An asparagine at the very end of the target chain sat in the middle of this binding site, between a largely hydrophobic strand surface and a loop bearing both charged and nonpolar side chains. The target was a DUF6916 family protein from Pokkaliibacter, or possibly one domain of it.

Target sequence: MTIPVDLSIVSHEDFHKVLGNTFVVENTGIECTLTSVSARKPHPDLPRTPFSLTFTSNSKAILPQGTYHLINPDLPDLSIFIVPIKEEQTGIVYQAVFN

Starting minibinder, 92 residues: SRRERAVRRLLKMLDSDAREAIRDFARMIARAKSDEEAEEAVDEVEDNIGKFLFTGMPGLPASILKELKREFKERIPEYIKELRELLKKYRQ

Modelled complex:
């Protein structure tokens, strides 16, 4: 059993370190890759630079939006709410937002 | 007040995020194979858009977060109305 990453303290720099890593989406048969980490402009009322992630799957199957466990044996398990935002030639792009 | 201003600024940011997300959702839901499938997806957006935008939210003062969530929830019907209007356009 693995412990989810505490999303309230992560930063875009943490995810930039794992850019390009592949994850199994638990219980779905789908794999996805962290394909972008996009830092946004700092906001005066937020304690962290807001950012977003995209994960691109290797399957045309579309996962409904929801919270999924993303598993890579070399990394902490991630429990992240993702939503499909576009279709590409070989897969689907999903977005997660961290404000 | 300072708290009221902070909530307004954060709500403006979240409103912008929600409307951008709604456009993406409309494009994806337009691919549904039936009206029933599309309506199920719209219901999921209504239930989950708050989770999408708030799950990664950092620790904020409790009073600010509570007010922000309350104000955002009141806007959800407007976001769903926009989603449905976009779907009418895309699914003709």
């Amino acid at each position: 059993m693995t412990i989810p990453v505490d999303l309230s303290i992560v930063s875009h720099e943490d995810f930039h370190k794992v850019l390009g890593n592949t994850f199994v989406v638990e219980n779905t048969g789908i794999e996805c890759t962290l394909t972008s980490v996009s830092a946004r402009k700092p906001h005066p009322d937020l304690p962290r630079t807001p950012f977003s992630l995209t994960f691109t799957s290797n399957s045309k199957a579309i996962l409904p939006q929801g919270t999924y466990h993303l598993i890579n044996p070399d990394l902490p398990d991630l429990s992240i709410f993702i939503v499909p935002i576009k279709e590409e030639q070989t897969g689907i792009v999903y977005q997660a937002v961290f404000n | 007040s300072r708290r009221e201003r902070a909530v307004r600024r954060l709500l403006k940011m979240l409103d912008s995020d929600a409307r951008e997300a709604i456009r993406d959702f409309a494009r994806m839901i337009a691919r549904a194979k039936s009206d029933e499938e599309a309506e199920e997806a719209v219901d999921e957006v209504e239930d989950n858009i708050g989770k999408f935008l708030f799950t990664g939210m950092p620790g904020l003062p409790a009073s600010i977060l509570k007010e922000l969530k309350r104000e955002f929830k009141e806007r959800i019907p407007e976001y769903i109305k926009e989603l449905r209007e976009l779907l009418k356009k895309y699914r003709q």

All structures and binding effects described here were computed, not measured. The binder's first helix ran from the target loop around Asp45 to the strand around Ile85, its second helix lay over target Phe81, and the following loop met that terminal Asn99. Each variant was made from the incumbent, the best design up to that point.

## Variant 1

Arg9 to Tyr replaced a first-helix residue salt-bridged to target Asp45, and Lys51 to Ile changed a second-helix contact with target Phe81. The pair was predicted to diminish binding sharply. Ile51 kept its contact, but Tyr9 settled against target His43 and Leu46, while binder Leu10 and Met13 lost His43. The ring probably displaced its neighbours from the target loop.

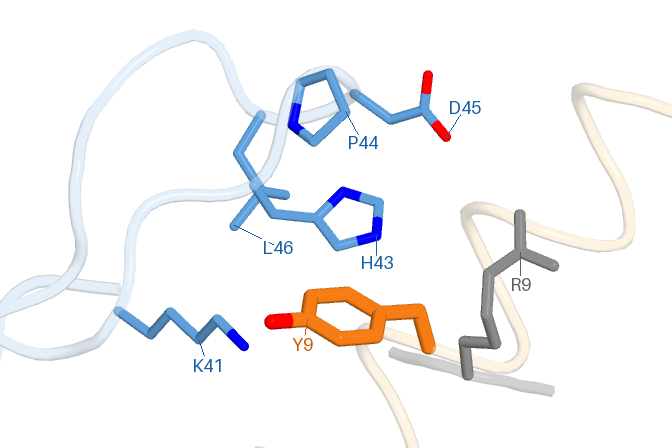
Arg9 to Tyr near target His43, Asp45 and Leu46, with the old side chain gray, the new one orange and target residues blue. Throughout, dashed lines are the polar contacts of just the one model drawn; a bond that most other predictions lack is treated as absent in the text.

## Variant 2

Phe25 to Leu, Phe52 to Leu and Leu60 to Asp came together. Phe25 had touched target Val83, Phe52 had covered target Phe81, Val83, Gln95 and Val97, and Leu60 had grazed the Asp45 loop. A far weaker binder was expected. No reliable pose emerged, so contacts could not show which substitution was responsible.

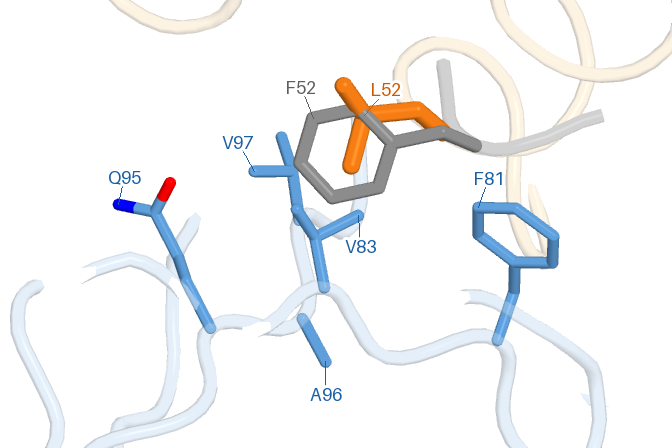
Phe52 to Leu among target Phe81, Val83, Gln95 and Val97.

## Variant 3

Met28 to Phe changed a first-helix residue lying against target Ile62, Pro84, Ile85 and Lys86; Val45 to Thr changed a second-helix residue that brushed target Gln65. Together they were predicted to boost binding, and this became the incumbent. Phe28 kept the same partners, binder Phe25 reached target Ile85, and binder Asn48 hydrogen-bonded to Gln65. A rigid ring may have filled this nonpolar patch better than flexible methionine.

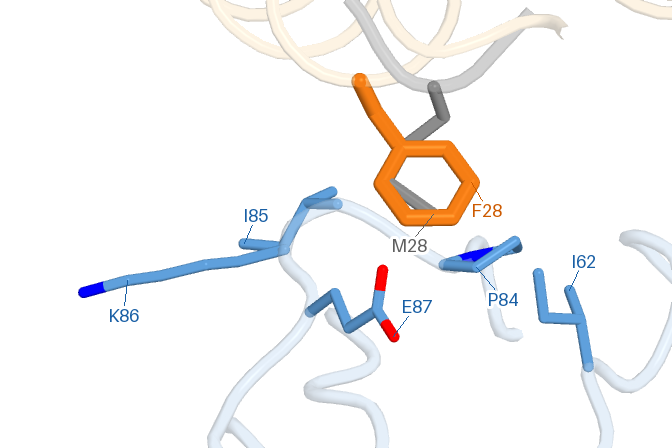
Met28 to Phe beside target Ile62, Pro84, Ile85 and Lys86.

## Variant 4

The substitutions were Leu10 to Val, Phe28 to Tyr and Leu53 to Phe. Leu10 had rested on target His43, Asp45 and Leu46, Phe28 on the Ile62 patch, and Leu53 lightly on target Val97 and Asn99. The set was expected to reduce affinity. Phe53 packed against Val97, but Val10 kept only Leu46 and Tyr28 lost Ile62. Valine may have been too short, and the hydroxyl awkward in a nonpolar spot.

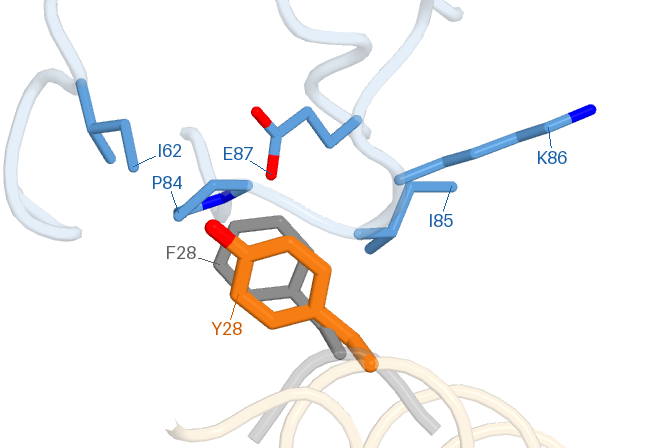
Phe28 to Tyr beside target Ile62, Pro84 and Ile85.

## Variant 5

Phe25 to Lys, over target Val83 and Ile85, accompanied Pro58 to Arg and Leu60 to His in the binder loop. Pro58 had touched target Ser8, Pro47, Arg48 and Asn99, whereas Leu60 was peripheral. These changes were predicted to weaken binding greatly, and the binder could not be placed with confidence. Burying a charge at position 25 was one plausible cause.

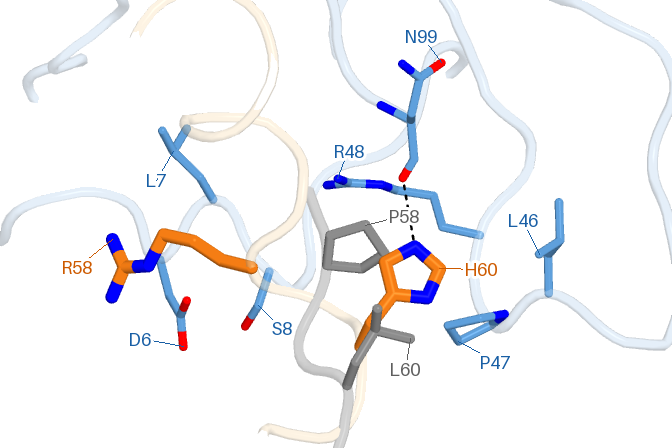
Pro58 to Arg and Leu60 to His near target Ser8, Pro47, Arg48 and Asn99.

## Variant 6

Phe25 to Tyr and Phe28 to His altered both rings lying along target Val83 to Lys86. The result was expected to be a weaker binder. Tyr25 left target Ile85 and hydrogen-bonded to target Gln65, which lost its bond to binder Asn48; His28 gave up Lys86. The more polar rings seemingly sacrificed packing and merely exchanged one hydrogen bond for another.

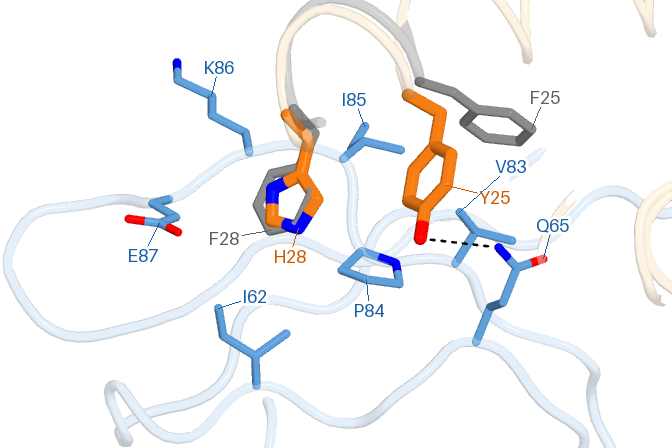
Phe28 to His and Phe25 to Tyr with target Ile62, Gln65, Val83 and Ile85.

## Variant 7

Ala6 to Gln changed a contact with target Asp45, and Asp17 to Gln a residue bonded to target Arg40 and Asn99. Phe52 to His changed the ring over target Phe81, Val83, Gln95 and Val97. The trio was expected to enhance affinity and was carried forward. His52 kept those partners and added a hydrogen bond to Gln95, suggesting that a polar ring suited this partly polar surface. Gln6 stayed on Asp45, Gln17 held Asn99, and binder Glu20 took over the Arg40 salt bridge, so the credit could have been shared.

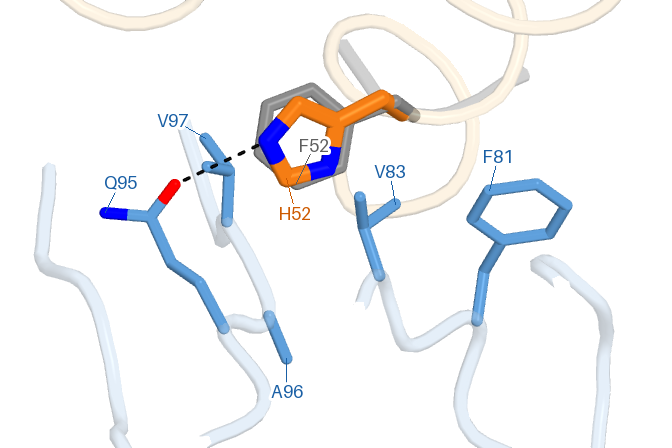
Phe52 to His among target Phe81, Val83, Gln95 and Val97.

## Variant 8

Phe25 to Asp, facing target Val83 and Ile85, was paired with Lys51 to Tyr, facing target Phe81. Binding was predicted to diminish severely. There was no dependable pose, but stripping water from a carboxylate to set it against valine would likely be costly.

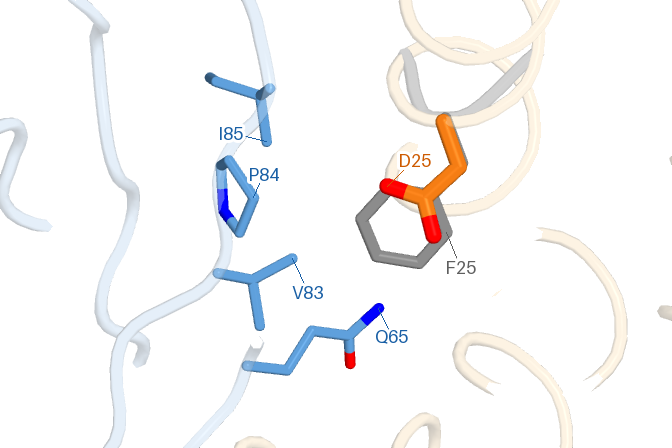
Phe25 to Asp near target Val83 and Ile85, with the variant laid onto the incumbent's pose.

## Variant 9

Arg3 to Glu changed a residue without a stable target contact, and Pro58 to Asn one that lay against target Leu46, Pro47 and Asn99. Expected affinity was essentially unchanged, and the incumbent stayed. Asn58 only skimmed target Ser8, which suggested that the proline's packing was dispensable.

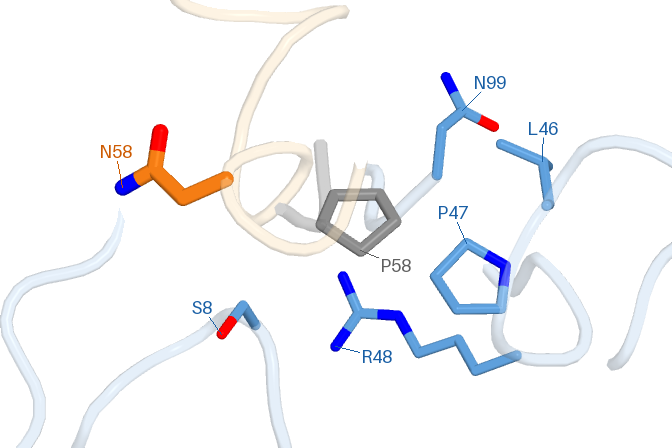
Pro58 to Asn near target Ser8, Leu46, Pro47 and Asn99.

## Variant 10

Arg31 to Tyr replaced the first helix's salt-bridge partner for target Glu87, and Met57 to Tyr a loop residue touching target Asn99. The combination was predicted to weaken binding. Tyr57 added target Leu46, but Tyr31 found no lasting partner and binder Gly56 lost its backbone hydrogen bond with Asn99. Those polar losses probably outweighed the extra packing.

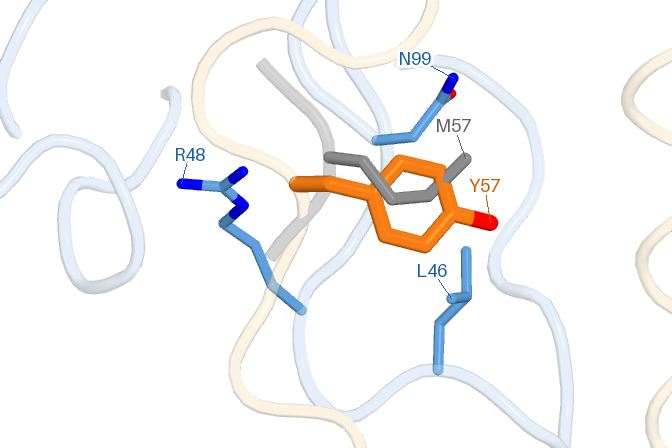
Met57 to Tyr beside target Leu46, Arg48 and Asn99.

## Variant 11

Glu44 to His and Gly56 to Met both involved hydrogen-bonding residues: Glu44 bound the backbone of target Gln65, and the Gly56 backbone bound target Arg48 and Asn99. Predicted binding hardly moved, and neither was kept. Met56 preserved the backbone bonds and reached target Leu7 and Phe98, while His44 nearly let go of Gln65. Gains and losses may have cancelled.

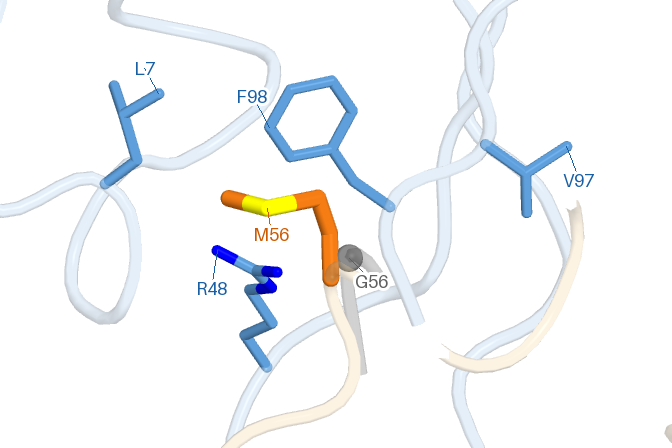
Gly56 to Met near target Leu7, Arg48 and Phe98.

## Variant 12

Leu10 to Gln, against target His43, Asp45 and Leu46, was combined with Arg31 to Tyr, opposite target Glu87. This was expected to be a much weaker binder. The Glu87 salt bridge vanished, Gln10 retained only Leu46, and binder Gln6, Arg9 and Met13 each lost a contact with the target loop. Leucine had probably helped seat this end of the helix.

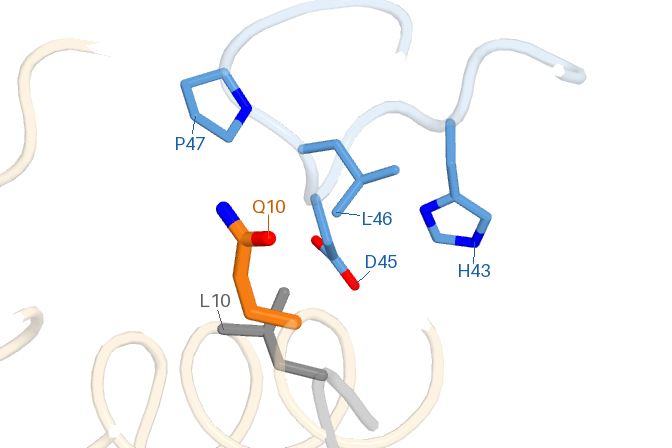
Leu10 to Gln beside target His43, Asp45 and Leu46.

## Variant 13

Phe25 to Leu, on target Val83 and Ile85, came with Gly59 to Ala, at the fringe near target Ser8. The pair was predicted to strengthen binding and gave the new incumbent. Leu25 touched only Val83, and Ala59 just brushed target Ser8 and Pro47, so the contacts did not explain the gain. Leucine's acceptance here hinted that variant 2 had suffered from its other substitutions, although the background differed.

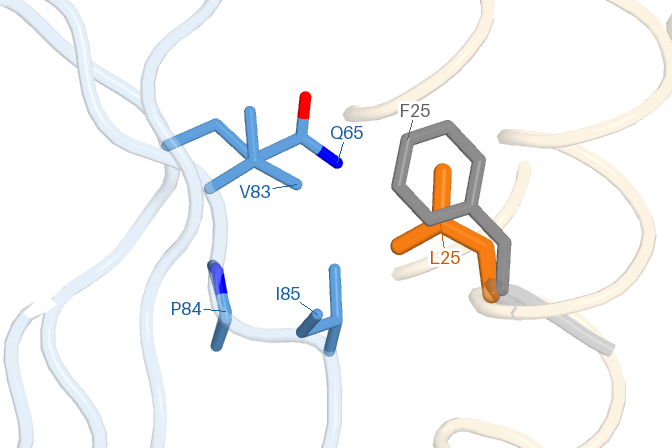
Phe25 to Leu near target Gln65, Val83 and Ile85.

## Variant 14

Here the substitutions were Arg9 to Tyr, Asp24 to Tyr and His52 to Asn. Arg9 had bonded to target His43 and Asp45, Asp24 had touched target Ile85, and His52 had engaged target Phe81, Val83 and Gln95. They were expected to reduce affinity steeply. Tyr24 stayed on Ile85, but Asn52 lost Val83 and Gln95, bonding instead to target Thr67. With Tyr9 present, binder Leu10 and Met13 again lost His43. Both disturbances plausibly contributed.

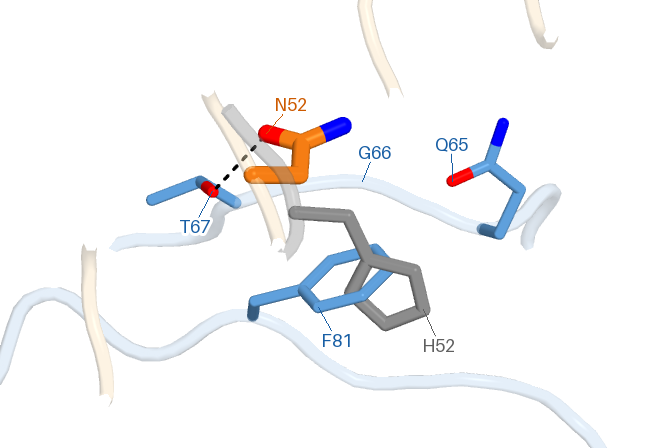
His52 to Asn near target Thr67 and Phe81, with the old binder laid onto the new pose.

## Variant 15

Gln6 to Arg changed a residue resting on target Asp45, and Ala59 to Asp one grazing target Ser8 and Pro47. A binder of about equal strength was expected, so the incumbent remained. Arg6 formed a salt bridge with Asp45, perhaps of little value because binder Arg9 already paired with that charge.

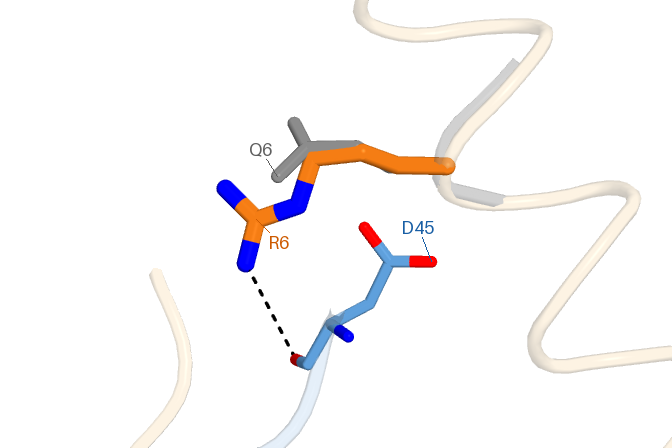
Gln6 to Arg beside target Asp45.

## Variant 16

Leu10 to Phe and Leu25 to Arg replaced the leucines on the target's His43 loop and Val83, respectively. They were predicted to diminish binding drastically. With no trustworthy pose, crowding at the loop and a buried charge at Val83 could only be suspected.

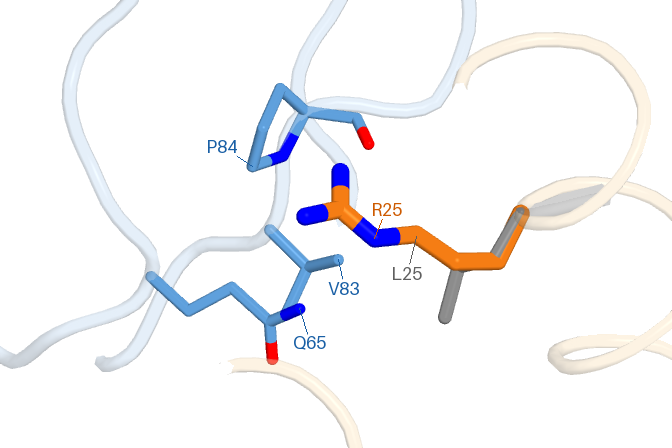
Leu25 to Arg near target Gln65, Val83 and Pro84, with the variant laid onto the incumbent's pose.

## The final design and the target's preferences

Variant 13 was the best overall, with a confidently modelled interface, and was expected to be a far stronger binder than the start. It carried Ala6 to Gln, Asp17 to Gln, Phe25 to Leu, Met28 to Phe, Val45 to Thr, Phe52 to His and Gly59 to Ala.

Final sequence: SRRERQVRRLLKMLDSQAREAIRDLARFIARAKSDEEAEEAVDETEDNIGKHLFTGMPALPASILKELKREFKERIPEYIKELRELLKKYRQ

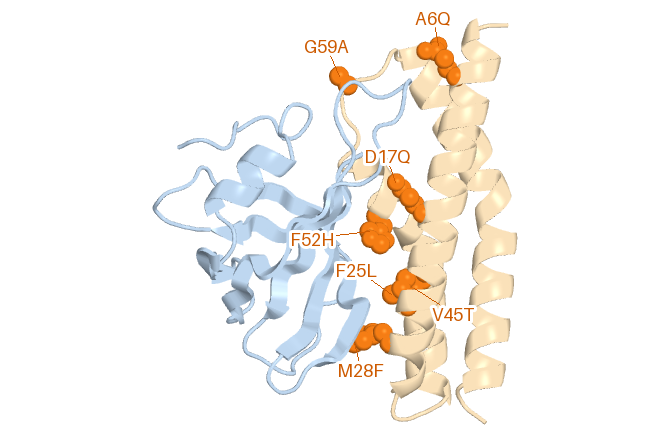
The final complex, with the target pale blue, the binder pale orange and side chains that differ from the start as orange spheres.

Because substitutions always came in groups, the preferences at each position were inferences. On the target strands, the predictions favored a nonpolar side chain at binder position 25 against Val83, phenylalanine at 28 against Ile62 and Pro84, and a ring at 52 over Phe81, preferably a histidine able to bond to Gln95. At the target loop they favored binder Leu10 for packing and Arg9 to pair with Asp45. They also favored keeping binder Arg31 opposite target Glu87, and the backbone at binder position 56 bonded to target Arg48 and Asn99.

Binder positions 6, 58 and 59 allowed some variation. The predictions argued against tyrosine at 9 or 31, replacing Leu10, polar rings at 28, losing the ring at 52 and, above all, a charge of either sign at 25.